# Fitting a nanobody to a Schistosoma SCP domain protein

A glutamate sits in the middle of a helical patch on an SCP domain-containing protein from Schistosoma, with polar residues to one side and a pair of leucines to the other. Its carboxylate can accept hydrogen bonds, while its carbon stem offers a surface to lean on. Here a nanobody is modelled against that patch and altered one substitution at a time. All structures and binding outcomes come from prediction, not measurement.

Target: MSRLDDFREDCFRAHNEKRLLHGVCALRHSLALDKTAQDWAEALLLEDGIKNSPLSSRGEVGESISVRTSTGTHVDMQGHEVVNTWHSDAENYNYENGKGPAGNFTQLVWSSTREVGFGKACGPGKCVVVAHYRPPGNVLGRYLENVFRPKESVKEGVKQPIRNTFALNNGKYFL

Starting nanobody: DVQLVESGGGLVQPGGSLRLSCAASESLSDFTLMAWYRQGPGEQRELVAVIGSSGRTKYADSVKGRFTISRDNAKNMVYLLMSNLRPEDTAVYYCNRYGRDPWGQGTQVTVSS

Co-folded model of the target and the binder:
Amino acid sequence: MSRLDDFREDCFRAHNEKRLLHGVCALRHSLALDKTAQDWAEALLLEDGIKNSPLSSRGEVGESISVRTSTGTHVDMQGHEVVNTWHSDAENYNYENGKGPAGNFTQLVWSSTREVGFGKACGPGKCVVVAHYRPPGNVLGRYLENVFRPKESVKEGVKQPIRNTFALNNGKYFL
Amino acid sequence: DVQLVESGGGLVQPGGSLRLSCAASESLSDFTLMAWYRQGPGEQRELVAVIGSSGRTKYADSVKGRFTISRDNAKNMVYLLMSNLRPEDTAVYYCNRYGRDPWGQGTQVTVSS
């Protein structure tokens, strides 16, 4: 298997781990979405700035983008590292009103999304990762029915109730 | 280790054309970005053109409209078609995985009367 295929499998596994934490169904891996995500990762690597793909702008896919830059000559990203970064945006999301600057998190756990694909393009001083999702998430007015709090850990279930709380985030919410 | 072997250089008059070829020892379908660089006497190696696995390209401003990069993954080949050559295009041309080691020997292009 290629190193890009290993990266994609790492992303895919990490997605479904986070989705399980939030009580939503696993995604399927799509080769077609791998191709569209790869095309856009390459476009972004070769251009200045970050912008959404034409497919995403037309509402055909959901899209998440990460860019890493460095003064060194070798820059890379691991799949679980990227997914953990996207998931960490949950701290900016308000589950009560469905608002907050957390679009990468909300797309990651979007209940009605079914498929995902990944692309990565790295060069000197810059590495770009793109995920494409179908059906697209982040639909205005639909956050509360598609984005759920993480499940509490079993170990917390043993302790009584100091925490009304929450929630938990299996601690990992802040990790 | 991947080996990249450049060929097709030579002496050409201004306004002329050349096609450079790059043969890869491993499947190009495993390489997302391939590029041509050039280095003139006493100069730093500079990027000339890039092509992605999707077919997207980028060119240095100095060669836009005159050079075309292409790739044939089935043949493990990358090409640089150079048209309307100028004396300032004189350099050793290198095919490379977008700035990654190792580098090949390159192929000399000389544009002179």
């Amino acid at each position: 298997m290629s190193r890009l295929d290993d990266f994609r499998e790492d992303c895919f596994r990490a997605h479904n781990e986070k989705r399980l934490l939030h009580g939503v169904c696993a995604l399927r891996h799509s080769l077609a979405l791998d191709k569209t995500a790869q095309d856009w990762a390459e476009a972004l690597l070769l251009e200045d700035g970050i912008k959404n793909s034409p497919l995403s702008s037309r509402g055909e896919v959901g899209e998440s983008i990460s860019v890493r830059t460095s003064t060194g000559t070798h820059v890379d990203m691991q799949g679980h590292e990227v997914v953990n970064t996207w998931h960490s945006d949950a701290e900016n999301y308000n589950y009560e009103n469905g608002k907050g600057p957390a679009g990468n998190f909300t797309q990651l756990v979007w209940s009605s999304t079914r498929e995902v694909g990944f692309g990565k393009a790295c060069g000197p001083g810059k590495c770009v990762v793109v995920a494409h999702y179908r059906p697209p998430g982040n639909v205005l007015g639909r956050y509360l029915e598609n984005v759920f709090r993480p499940k509490e850990s079993v170990k917390e279930g043993v302790k009584q109730p100091i925490r009304n709380t929450f929630a938990l985030n299996n601690g990992k919410y802040f990790l | 280790d991947v080996q990249l072997v450049e060929s097709g250089g030579g002496l050409v008059q201004p306004g002329g054309s050349l096609r450079l070829s790059c043969a890869a020892s491993e499947s190009l379908s495993d390489f997302t970005l391939m590029a041509w660089y050039r280095q003139g006497p006493g100069e730093q190696r500079e990027l000339v053109a890039v092509i992605g696995s999707s077919g997207r390209t980028k060119y240095a401003d100095s060669v836009k409209g005159r050079f075309t990069i292409s790739r044939d993954n089935a043949k493990n080949m990358v090409y640089l078609l150079m048209s309307n050559l100028r004396p300032e295009d004189t350099a050793v041309y290198y095919c490379n995985r977008y700035g990654r080691d190792p580098w090949g020997q390159g192929t000399q292009v000389t544009v002179s009367s």

Numbering runs sequentially along each chain, not by an antibody scheme. The glutamate is target E42. From the nanobody's CDR2, S53 and S54 hydrogen bond to it, R56 forms a salt bridge with target D39, and V50 and K58 meet target L46. L33 in CDR1 rests against target E42 and L45, while Y98 in CDR3 covers target L45, G123 and P124.

## S53Q

The predicted affinity for S53Q is essentially unaltered. Serine at this CDR2 position hydrogen bonds to target E42 through its side chain and backbone, whereas glutamine keeps only the backbone bond. New contacts elsewhere, from binder D30 to the backbone of target R3 and from binder R56 to target L46, may offset the loss. The starting design remains the running best.

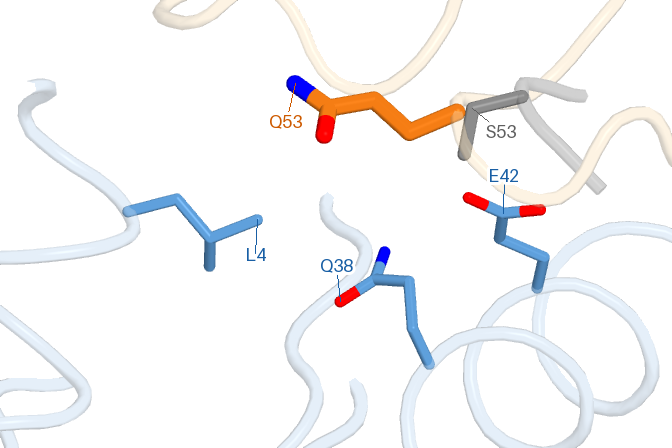
S53Q with target L4, Q38 and E42, showing the old side chain in gray, the new one in orange and target residues in blue. Dashes in these pictures mark polar contacts in a single prediction; the text counts only contacts that most of the models share.

## L33M

Relative to the running best, L33M makes the modelled interaction stronger. Methionine keeps this CDR1 position's contacts with target E42 and L45 and also reaches L46, while neighbouring binder T32 settles against E42. A flexible, unbranched side chain probably follows the leucine pair more closely, enough to outweigh binder R97 drawing near the like-charged target R3. L33M is carried forward.

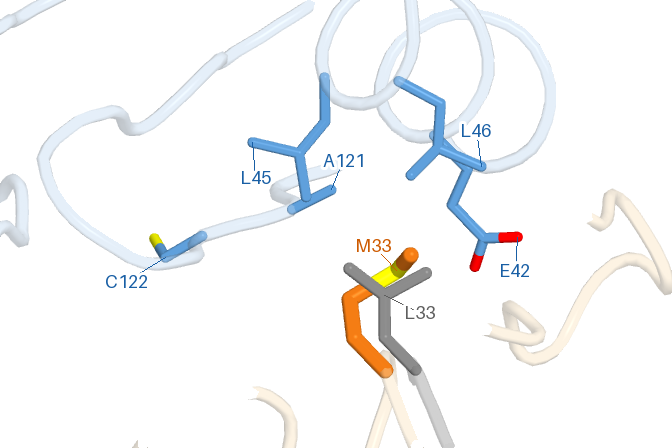
L33M with target E42, L45, L46, A121 and C122.

## G99L

Against the target, G99L is predicted to make a worse binder. Glycine in CDR3 only grazes target P124, and leucine makes fuller contact, so the contacts do not explain the decline. The loop may need glycine's backbone freedom. G99 stays.

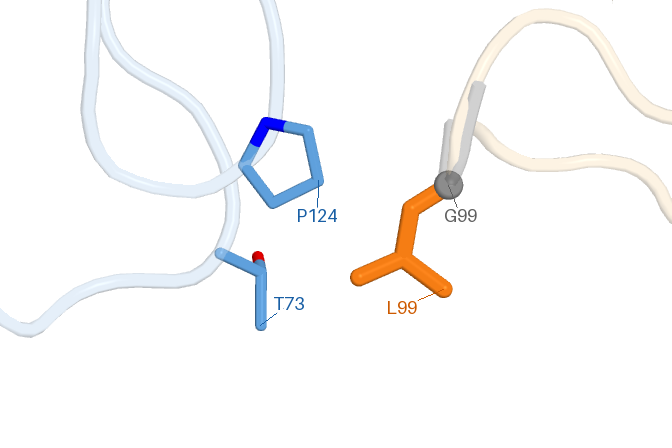
G99L near target T73 and P124.

## K58R

With K58R present, the binder's grip is expected to stay about the same. In the running best, this CDR2 lysine lies against target L46. Arginine does likewise and adds a hydrogen bond to the L46 backbone, with no evident benefit. K58 is retained.

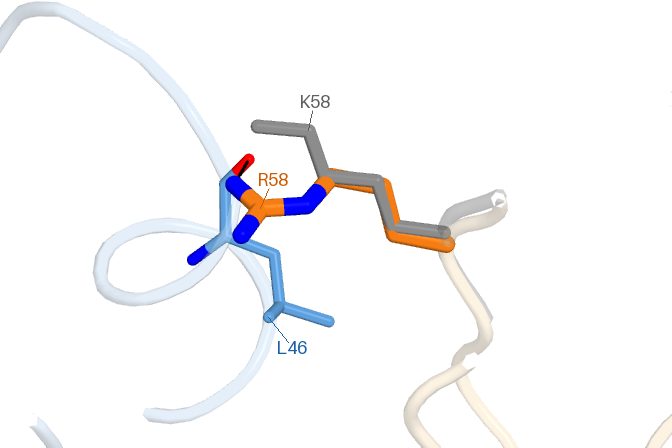
K58R beside target L46.

## V50F

Computed affinity for V50F is severely compromised. Either side chain at this CDR2 position touches target L46, but in the mutant, binder M33 leaves L46 and meets target A121. Binder D30 and T32 also lose touch with target S2 and E42, respectively. The ring appears too bulky for the space and probably displaces its neighbours, so valine stays.

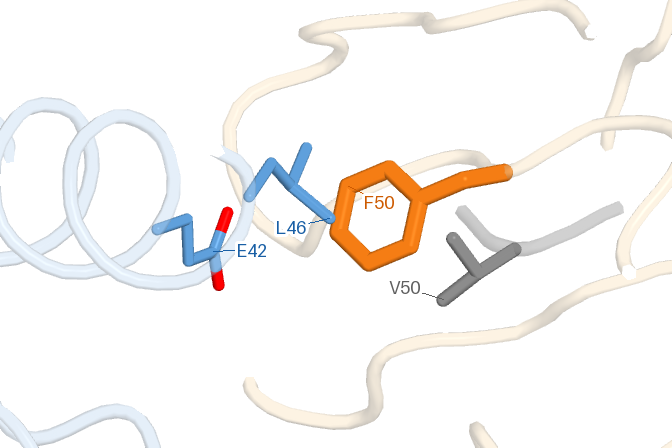
V50F with target E42 and L46.

## R100T

Compared with the running best, R100T leaves the predicted interaction about as strong. The CDR3 arginine rests on H74 in a target loop, while threonine finds no lasting partner. That contact seems to contribute little, and the substitution is not adopted.

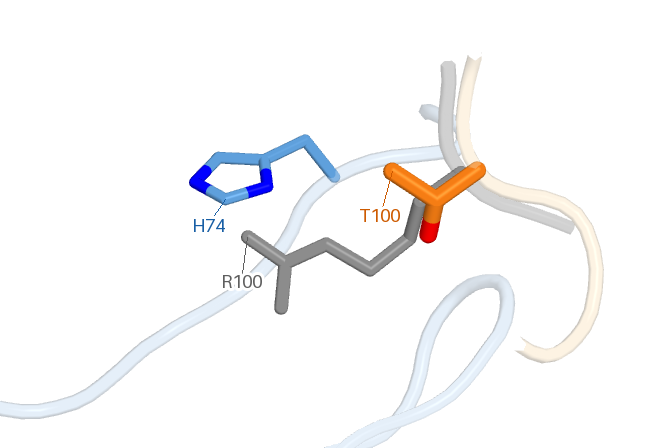
R100T near target H74.

## S54F

S54F makes for a better binder in the prediction. The CDR2 serine touches target D39 and hydrogen bonds to D39 and E42. Phenylalanine gives up those bonds and lies across target K35, Q38, D39 and E42. These polar residues all have carbon in their side chains, and covering it may be worth more than hydrogen bonds that compete with water. Although binder D30 and T32 lose their contacts with target S2 and E42, S54F joins L33M in the running best.

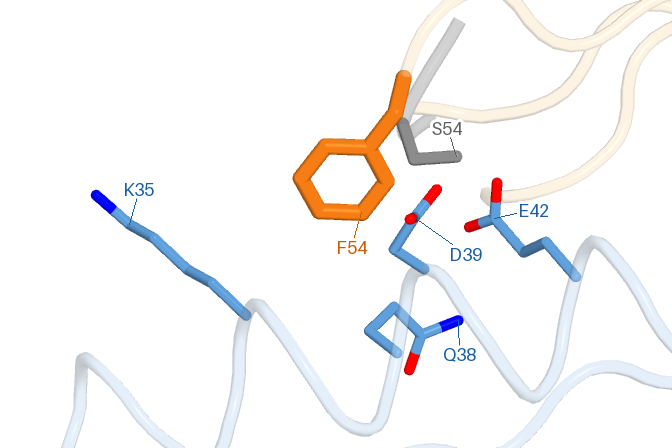
S54F with target K35, Q38, D39 and E42.

## D30S

With D30S in place, the modelled hold on the target hardly changes. The CDR1 aspartate now only brushes target S2, and serine makes no consistent contact, suggesting that little is at stake here. D30 remains.

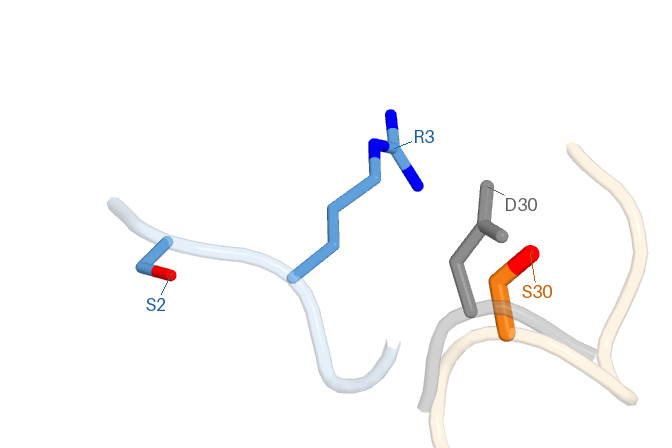
D30S near target S2 and R3.

## M33H

Predicted affinity falls with M33H. Like methionine, histidine touches target E42, L45 and L46. It even adds a hydrogen bond to the E42 backbone, and binder T32 regains contact with E42. The contacts alone do not account for the result, but a rigid, polar ring may suit the leucine pair less well than a supple hydrophobic chain. M33 is kept.

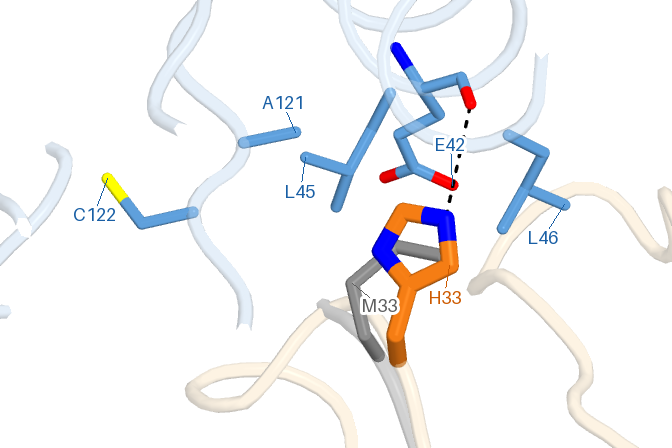
M33H with target E42, L45, L46, A121 and C122.

## T57V

Relative to the running best, T57V makes the computed interaction neither clearly stronger nor weaker. The CDR2 threonine skims target L46, and valine, similar in shape but lacking the hydroxyl, has no persistent contact. Threonine stays.

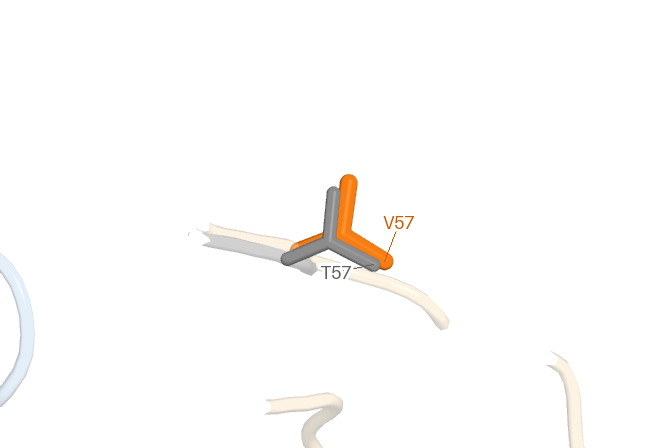
T57V, with no target residue close enough to be drawn.

## R56E

Against this target, R56E is predicted to make a far worse binder. The CDR2 arginine pairs with target D39 and leans on A43. Glutamate loses the salt bridge and the A43 contact, and scarcely reaches D39. Placing a negative charge beside target D39 and E42 probably adds repulsion to those losses. The mutant is dropped.

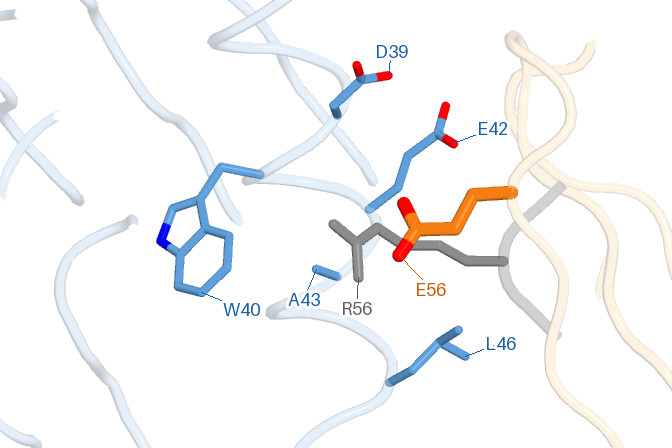
R56E with target D39, W40, E42, A43 and L46.

## F54L

With F54L present, the binder's hold is expected to loosen. Leucine still meets target K35 and D39 but loses Q38 and E42. Being hydrophobic is apparently not enough here, since the smaller, branched side chain spans less of the helix than the flat ring. F54 stays.

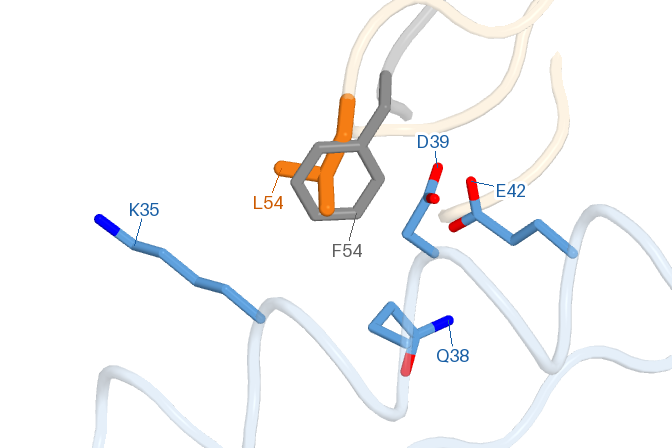
F54L with target K35, Q38, D39 and E42.

## F54W

Modelled affinity for F54W drops sharply. Tryptophan retains phenylalanine's contacts with target K35, Q38 and D39 but loses E42. That alone does not explain the size of the drop, because leucine loses more contact and suffers less. The larger ring system may simply fit poorly, and it is not kept.

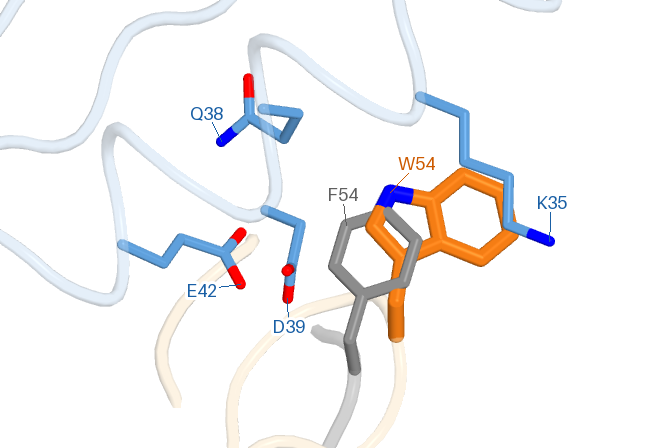
F54W with target K35, Q38, D39 and E42.

## F54Y

Next to the running best, F54Y weakens the predicted interaction. Tyrosine also keeps target K35, Q38 and D39 while losing E42, and a new hydrogen bond from binder R100 to target H74 does not make up the difference. The added hydroxyl may shift the ring or be costly to shield from water. Phenylalanine is retained.

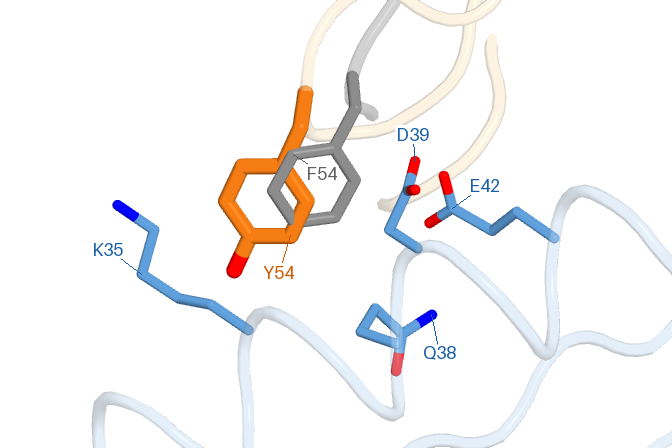
F54Y with target K35, Q38, D39 and E42.

## R56H

R56H is computed to make a better binder. Histidine replaces arginine's salt bridge with hydrogen bonds to the side chain and backbone of target D39, keeps the A43 contact and also rests against E42. The backbone of binder F54 gains a hydrogen bond to E42 as well. Taken with R56E, this suggests that the acidic patch suits a hydrogen-bond donor, and that a compact fit can matter more than a full positive charge. R56H is carried forward.

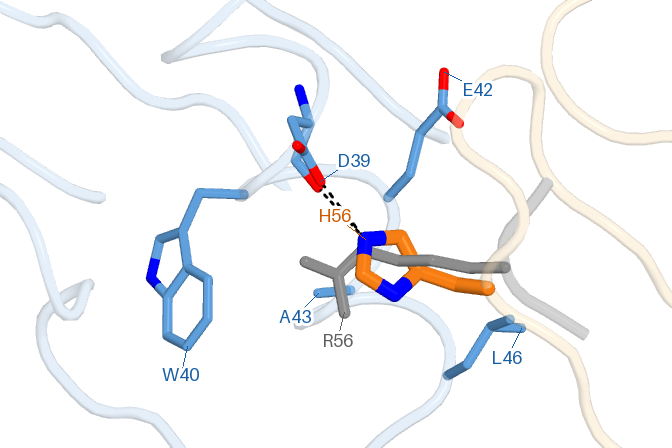
R56H with target D39, W40, E42, A43 and L46.

## S53R

With S53R in place, the modelled grip loosens. Arginine keeps the backbone hydrogen bond to target E42 but loses serine's side-chain bond, and it forms no salt bridge despite the opposite charges. Glutamine loses the same bond at no clear cost in the starting design, so arginine's bulk or charge, or the changed neighbours, may be responsible. S53 stays.

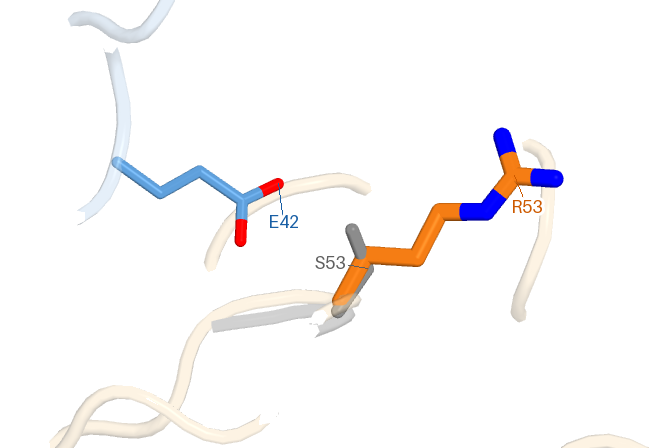
S53R beside target E42.

## T57I

Predicted affinity for T57I is about unchanged. Isoleucine, like threonine, makes only glancing contact with target L46. As with valine, a more hydrophobic side chain seems to find little to bury here, and T57 remains.

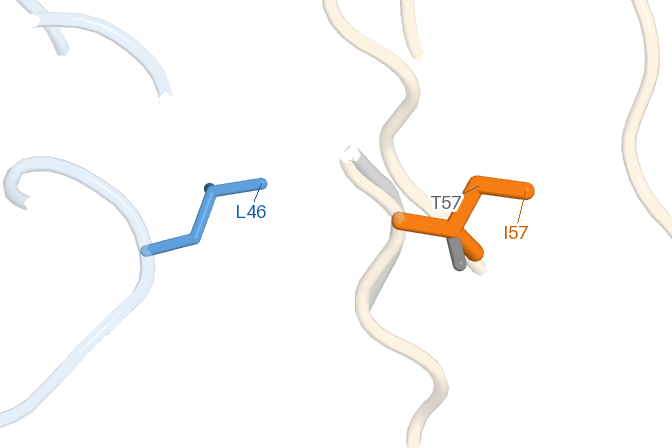
T57I near target L46.

## L33M+S54F+R56H

The best design overall carries L33M+S54F+R56H. It is predicted to bind far better than the starting nanobody, and its interface is modelled with confidence.

Final nanobody: DVQLVESGGGLVQPGGSLRLSCAASESLSDFTMMAWYRQGPGEQRELVAVIGSFGHTKYADSVKGRFTISRDNAKNMVYLLMSNLRPEDTAVYYCNRYGRDPWGQGTQVTVSS

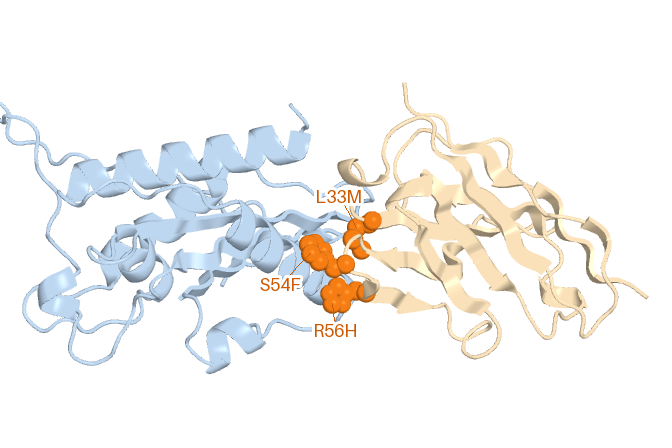
The whole final complex, with the target in pale blue, the binder in pale orange and the side chains of L33M+S54F+R56H as orange spheres.

## What this target wants from a binder

The predictions favor close coverage of the target helix from K35 to L46, mostly by CDR2. Over the polar end, binder position 54 does best with phenylalanine, ahead of serine, leucine, tyrosine and tryptophan. In the final model its ring lies on target K35, Q38 and D39, while its backbone bonds to E42. Binder position 56 needs a partner for target D39, with histidine preferred to arginine, and a small serine at 53 supplies hydrogen bonds to E42.

Around target L45 and L46, the predictions favor a flexible hydrophobic methionine at binder position 33 and a compact valine at 50. Binder K58 and Y98 complete this side of the interface, although arginine serves about as well at 58 and Y98 is untested. The substitutions tried at binder positions 30, 57 and 100 make little difference.

The main things to avoid, judged by predicted binding, are an acidic side chain at 56, a bulky ring at 50 and tryptophan at 54. Histidine at 33, arginine at 53 and leucine in place of G99 are also disfavored. Extra contacts are no guarantee of a gain: the predictions favor side chains whose size, shape and polarity match their own part of the site.